# Minibinder edits against dihydrofolate reductase

The target was dihydrofolate reductase from Bacteroidota.

Target sequence: MKVTVIANVSANGRILMSDNPHHQLPPEAMEFYIQFVRQVGNVVIGLKTFENFLKFPSEVKALFNGIEIIILCNSPYTAEGYKTVGSPEEAIQYMSSKGVQQIAVGGGAGTFNAFIDKDLVTDIYFNINPLITGAGATFGNNSELNSKFTPKNQTLKNGFIQLYLTKE

Starting binder: RSLAELDPNDPEDRARAGLINQFMQAAQFALKLFREELRRAGDPENAARLDREFVEEMEKGHREFMANV

The predicted pose of the binder on its target:
Amino acid sequence: MKVTVIANVSANGRILMSDNPHHQLPPEAMEFYIQFVRQVGNVVIGLKTFENFLKFPSEVKALFNGIEIIILCNSPYTAEGYKTVGSPEEAIQYMSSKGVQQIAVGGGAGTFNAFIDKDLVTDIYFNINPLITGAGATFGNNSELNSKFTPKNQTLKNGFIQLYLTKE
Amino acid sequence: RSLAELDPNDPEDRARAGLINQFMQAAQFALKLFREELRRAGDPENAARLDREFVEEMEKGHREFMANV
């Protein structure tokens, strides 16, 4: 099973969120995210990200028609028509049982780190933004983790460098 | 409420601004994809009408979103 994270990070590896007062994420970052999730056919997101998705107008939500959105939440939560999982392992097991070969992990930071800290990530798209910041969560919080990746591709975008990394 | 009215020192307004920016980027991408499909269809007489209708629905959605964010 491929487990692919799509993350926007600072040059010093801090996870960048859309509410950063000092840096607006470039449009090509959003475009890549949507295109990749549509190609994979699914995405795992945190509860806050899901609640924000529900606020969008129908024309924007329609970009995700036919895509399975899985909610990662550590408390009881239900939404009709959507799967909720309590752990990254549950997300993987659920999708694997359906014959799915790849899952996309769409954030936020808590969702990224839930997968990273358990060493479950196999593929990473890093959108490296040209700033250094002390704000934001680190990409990975498990001090005992030592997971190595091979760089497969790099692409200069308008406003960031995208790296594609695969687990060794 | 517009982006210009938000206080960047208020965390709730920062979250609102972030959400609005995500919406605008996703909406621009949805429009871009729709226009690519119109060009592929090769029907210029209907393309102009369909583009106007799509933009009108997006503008309605934008107003409703801004009223509730």

Every structure and every effect on binding below was computed, not measured.

## Round 1: G18->F/F29->Q

With the starting design as the baseline, G18->F/F29->Q sharply lowered predicted affinity. On the binder's first helix, G18 had only grazed target S18 and D19, while F29 had rested against target E31, I34 and Q35. The variant could not be placed reliably on the target. Crowding at binder position 18 or lost packing at 29 may have been responsible, but the two effects could not be separated.

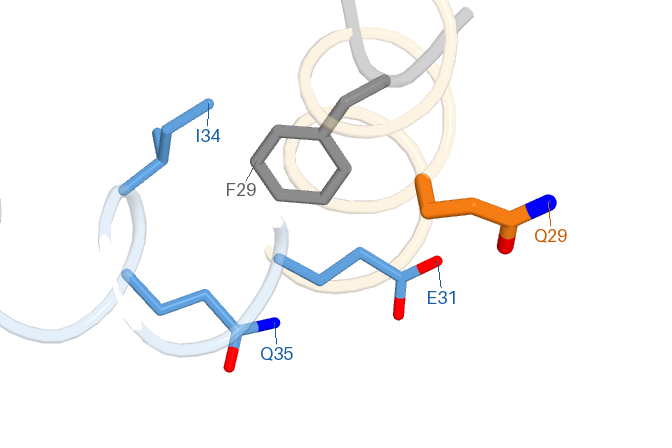
Binder edit F29->Q beside target E31, I34 and Q35, with the old side chain in gray, the new one in orange and target residues in blue. Each close-up shows one of several predicted models, with close polar atoms joined by dashes; the description keeps to bonds found in a majority of the models.

## Round 2: E57->N

With E57->N made, recognition of the target was predicted to deteriorate badly. Binder E57, on the second helix, had sat near the like charge of target E59. Asparagine removed that repulsion, yet no dependable binding mode emerged, a result the contacts did not explain.

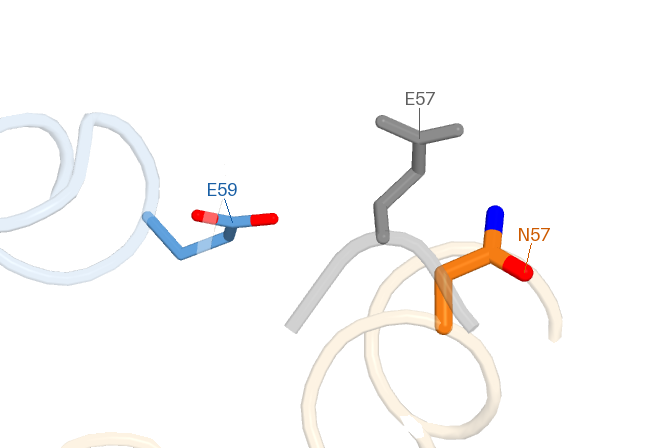
Binder edit E57->N beside target E59.

## Round 3: F29->H

All told, the F29->H variant was predicted to bind far more weakly, and its position on the target became uncertain. The smaller, more polar histidine ring may have been a poor substitute for phenylalanine against target E31, I34 and Q35 in this design.

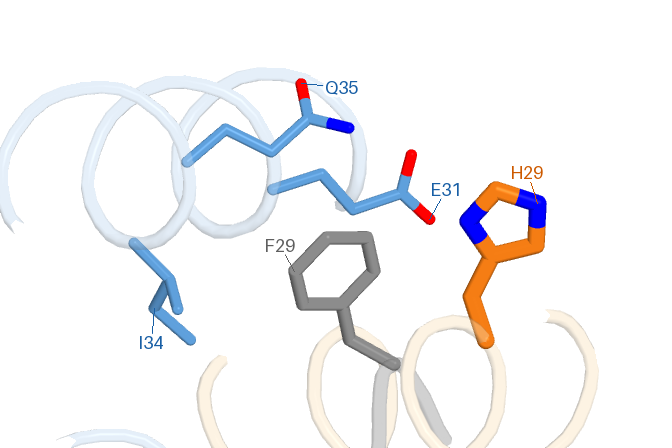
Binder edit F29->H, overlaid on the earlier pose, with target E31, I34 and Q35.

## Round 4: L19->K

Owing to L19->K, the modelled complex weakened greatly and had no well-defined arrangement. Binder L19, on the first helix, had lain against target N52 and F56. A charged side chain probably suited that aromatic ring less well than leucine did.

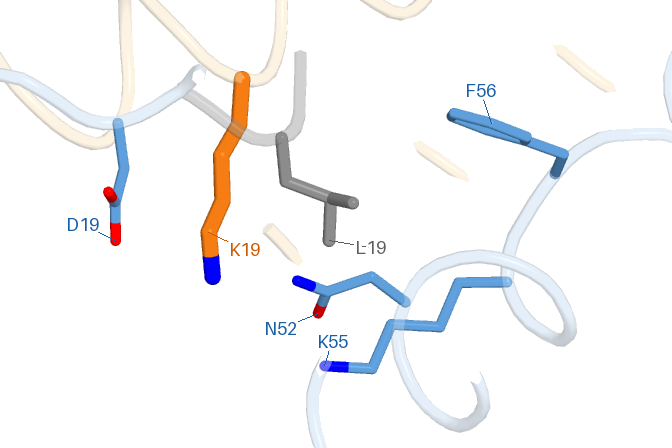
Binder edit L19->K with target D19, N52, K55 and F56.

## Round 5: L19->E

Relative to the working design, still the starting sequence, L19->E lowered predicted affinity steeply. The binder again lacked a reliable placement. Since neither charge was tolerated, the likely cost was losing leucine's nonpolar contact with target F56.

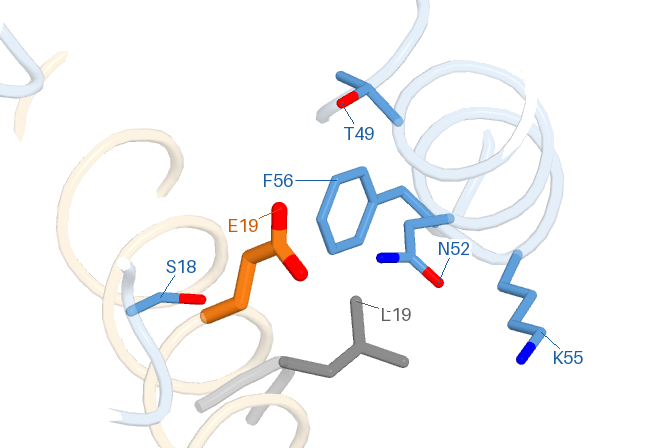
Binder edit L19->E, overlaid on the earlier pose, near target N52, K55 and F56.

## Round 6: A30->M

Once A30->M was made, predicted recognition deteriorated severely. Binder A30, on the first helix, had fitted against target L63. The variant gave no trustworthy pose to inspect, but methionine may have been too long for the space.

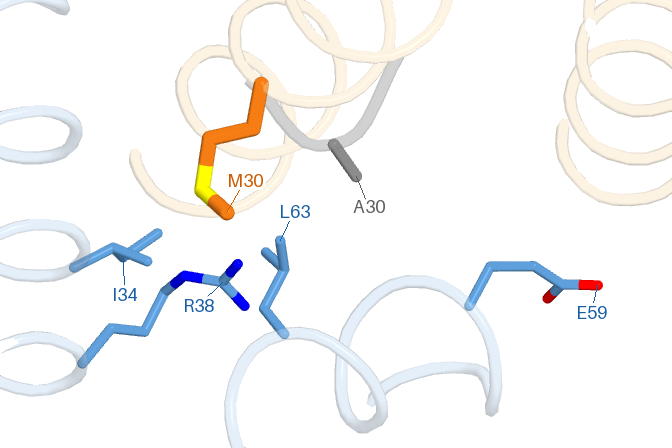
Binder edit A30->M, overlaid on the earlier pose, with target I34, R38, E59 and L63.

## Round 7: L19->R

Overall, the L19->R variant was expected to bind more weakly. Arginine gave up leucine's packing with target N52 and F56 and brought a positive charge close to target K55. Elsewhere, binder N21 gained a hydrogen bond to target Q24, while binder Q22 lost contact with target M30. Repulsion and lost packing probably outweighed the new bond.

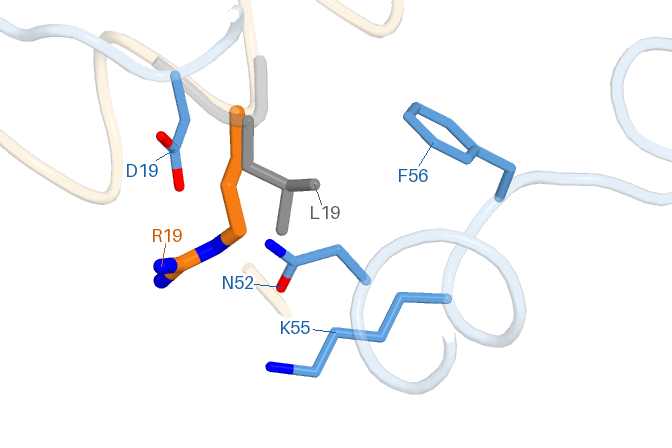
Binder edit L19->R with target D19, N52, K55 and F56.

## Round 8: E57->R

As a result of E57->R, the predicted complex strengthened. Where glutamate had faced a like charge, arginine lay against target E59 and formed a salt bridge with it. Because neutral asparagine had fared badly, the benefit seemed to come from these added interactions more than from simply removing repulsion. E57->R was carried into the working design.

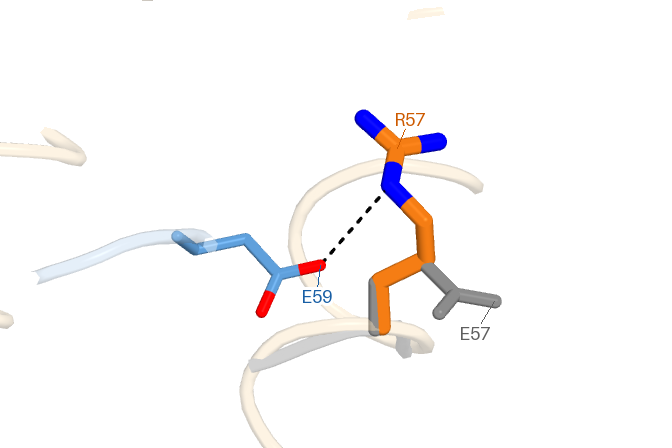
Binder edit E57->R beside target E59.

## Round 9: F23->E

Against the new working design, F23->E greatly lowered computed affinity, leaving no credible docked arrangement. Binder F23, on the first helix, had nestled against target F56, P57 and V60. That nonpolar patch presumably offered a carboxylate nothing to replace the water it would have to shed.

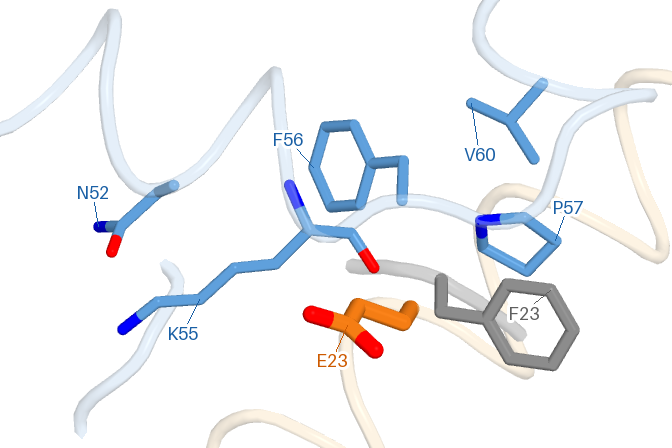
Binder edit F23->E near target F56, P57 and V60.

## Round 10: A26->W

With A26->W in place, recognition was predicted to deteriorate. Binder A26, on the first helix, had only brushed target M30, I34, V60 and L63. Tryptophan pressed against target M30, Y33, I34 and L63, and binder N21 gained hydrogen bonds to target Q24 and the backbone of target S18 and N20. However, binder R14, Q22 and F23 lost their packing with target P21, M30 and V60, respectively. The bulky ring may have made its contacts by shifting the rest of the helix.

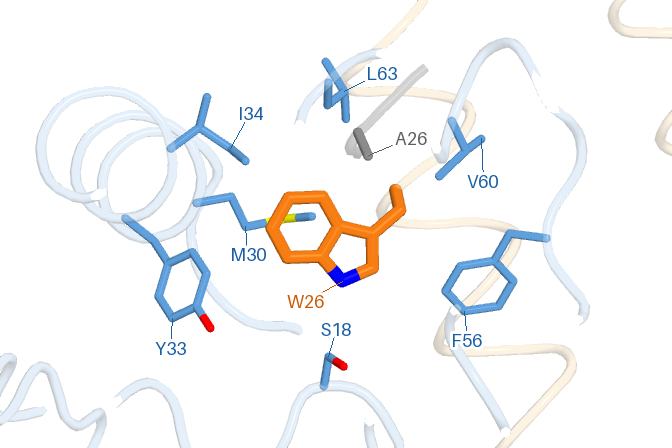
Binder edit A26->W among target M30, Y33, I34 and L63.

## Round 11: A26->M/H62->V

All told, the A26->M/H62->V variant was predicted to bind more weakly. Methionine reached target M30, F56, V60, L63 and F64, while binder position 62, on the second helix, only skimmed target P57 before and after. Binder Q22 gained a hydrogen bond to target S18, but binder Q25 lost its packing with target M30. Neither edit could be blamed alone, although extra bulk at position 26 had again come without a benefit.

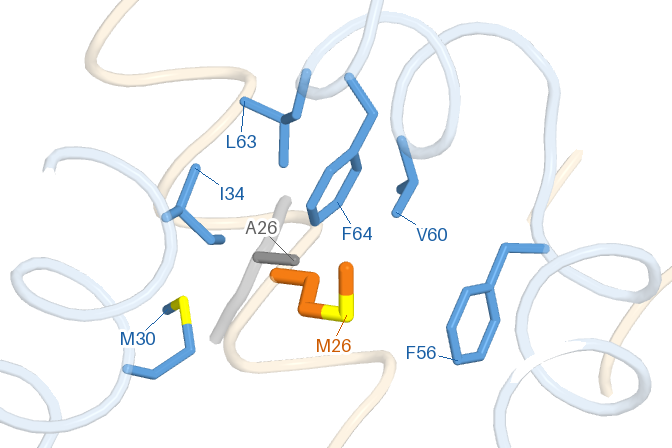
Binder edit A26->M among target M30, F56, V60, L63 and F64.

## Round 12: L19->D

Owing to L19->D, the computed complex weakened drastically and had no settled geometry. Short, charged aspartate probably could not reproduce leucine's packing with target N52 and F56, in keeping with the other charged replacements here.

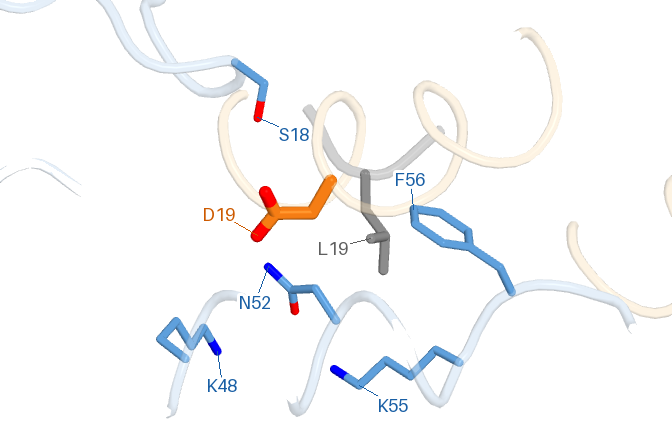
Binder edit L19->D, overlaid on the earlier pose, near target N52, K55 and F56.

## Round 13: F23->Y

With the working design as the baseline, F23->Y raised predicted affinity. Tyrosine kept an aromatic ring against target F56, P57 and V60. Its partners were the same as phenylalanine's, so the contacts did not reveal why the hydroxyl helped. F23->Y joined E57->R in the working design.

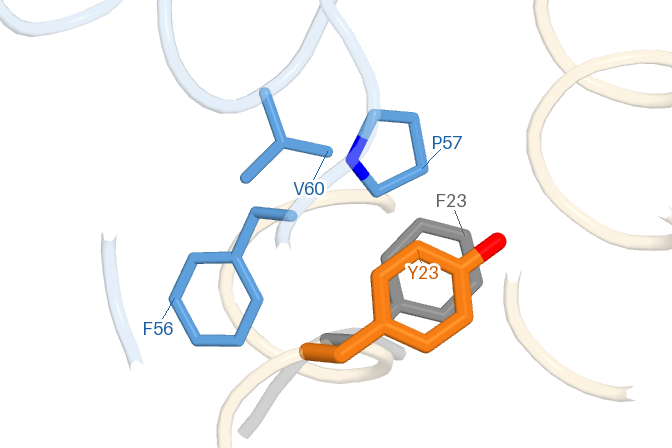
Binder edit F23->Y with target F56, P57 and V60.

## Round 14: K32->I

When K32->I was made, predicted recognition deteriorated. Binder K32, on the first helix, had formed a salt bridge with target E31, whereas isoleucine found no consistent partner. Losing the charge pair was the likely cause.

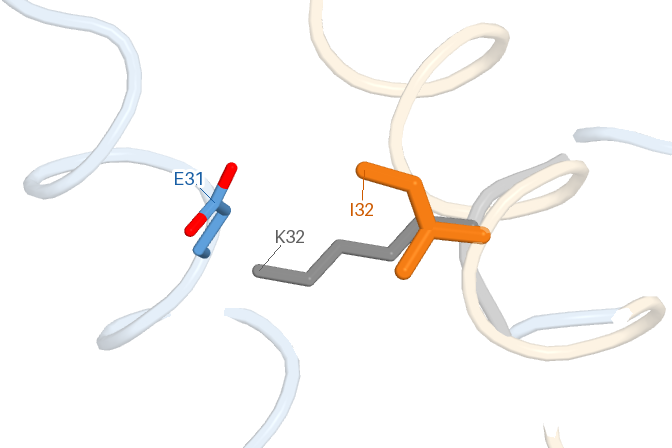
Binder edit K32->I beside target E31.

## Round 15: A30->G

In sum, the A30->G variant was expected to bind far more weakly, and it could not be positioned with confidence. Glycine removed the methyl group that had met target L63, and its flexibility may also have destabilized the helix. Together with the methionine result, this suggested a close fit for alanine.

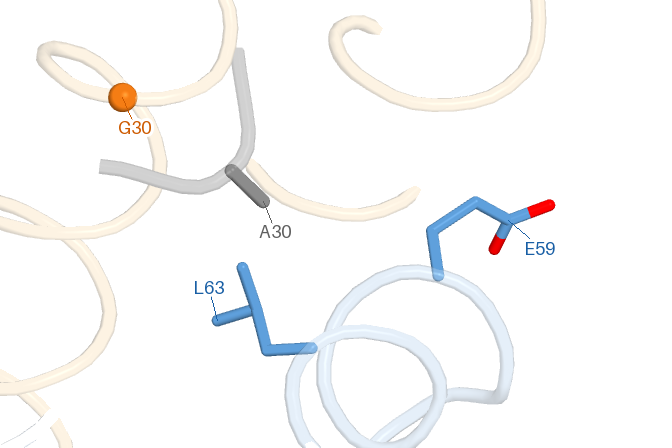
Binder edit A30->G, overlaid on the earlier pose, with target E59 and L63.

## Round 16: F29->E

After F29->E, the modelled complex stayed about as strong as before. Glutamate still packed against target E31 and I34 and made a hydrogen bond to target Q35, though it sat near the like charge of target E31. Binder Q22 gained a hydrogen bond to target S18, and binder L33 met target R38. These gains may have offset the repulsion. The edit was not kept, but it suggested that the working design could now do without a ring at position 29.

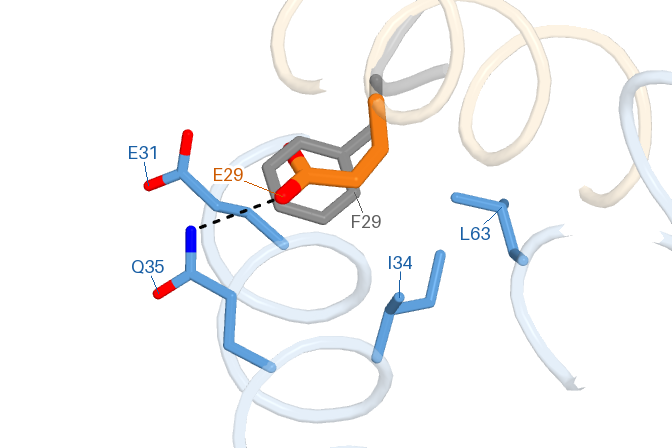
Binder edit F29->E with target E31, I34, Q35 and L63.

## Round 17: Q22->E/F29->V

Compared with the working design, Q22->E/F29->V raised predicted affinity. On the first helix, binder Q22 had leaned on target S18 and M30. Glutamate there formed hydrogen bonds to target S18 and N52 and packed against target S18 and F56. Valine at 29 retained contact with target E31 and I34 and exchanged target Q35 for M30.

Binder L19 also reached target K55, and binder N21 bonded to the backbone of target S18 as binder G18 lost its backbone bond to that residue. Binder Q25 traded a hydrogen bond to the backbone of target L25 for packing against it, and binder R14 left target P21. The new polar contacts and compact valine may both have helped, but neither edit was tested alone. Both were kept.

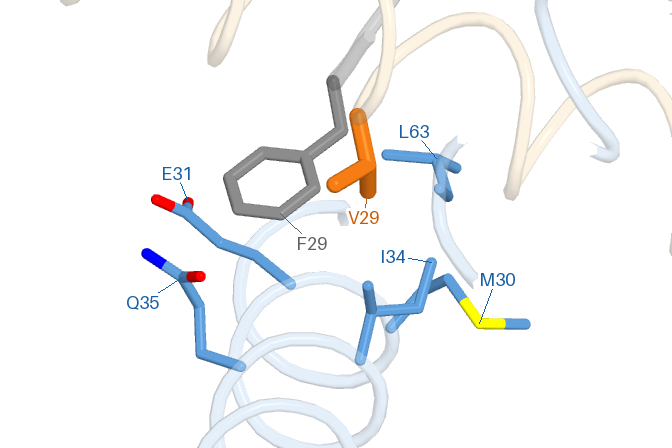
Binder edit F29->V with target M30, E31, I34, Q35 and L63.

## Final design and target preferences

The best design carried Q22->E/F23->Y/F29->V/E57->R. It was predicted to bind far better than the start, with a confidently modelled interface.

Final binder: RSLAELDPNDPEDRARAGLINEYMQAAQVALKLFREELRRAGDPENAARLDREFVERMEKGHREFMANV

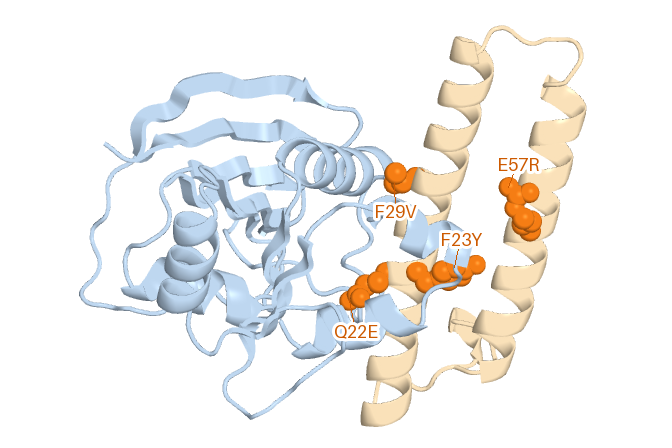
The final complex, with the target in pale blue, the binder in pale orange and side chains that differ from the start as orange spheres.

The predictions favored a first helix that covered the target's nonpolar surface closely: leucine at binder position 19 against target F56, an aromatic ring at 23, preferably tyrosine, against target F56, P57 and V60, and alanine at 30 against target L63. Valine at 29, beside target M30 and I34, was favored together with glutamate at 22, which bonded to target S18 and N52. Positive side chains were preferred opposite the target's glutamates, with binder K32 pairing with target E31 and binder R57 with target E59.

The predictions disfavored charge at binder position 19, glutamate at 23, histidine at 29, methionine or glycine at 30, and the neutral replacements tried at 32 and 57. They also favored leaving positions 18 and 26 small, although only tryptophan at 26 tested that in isolation.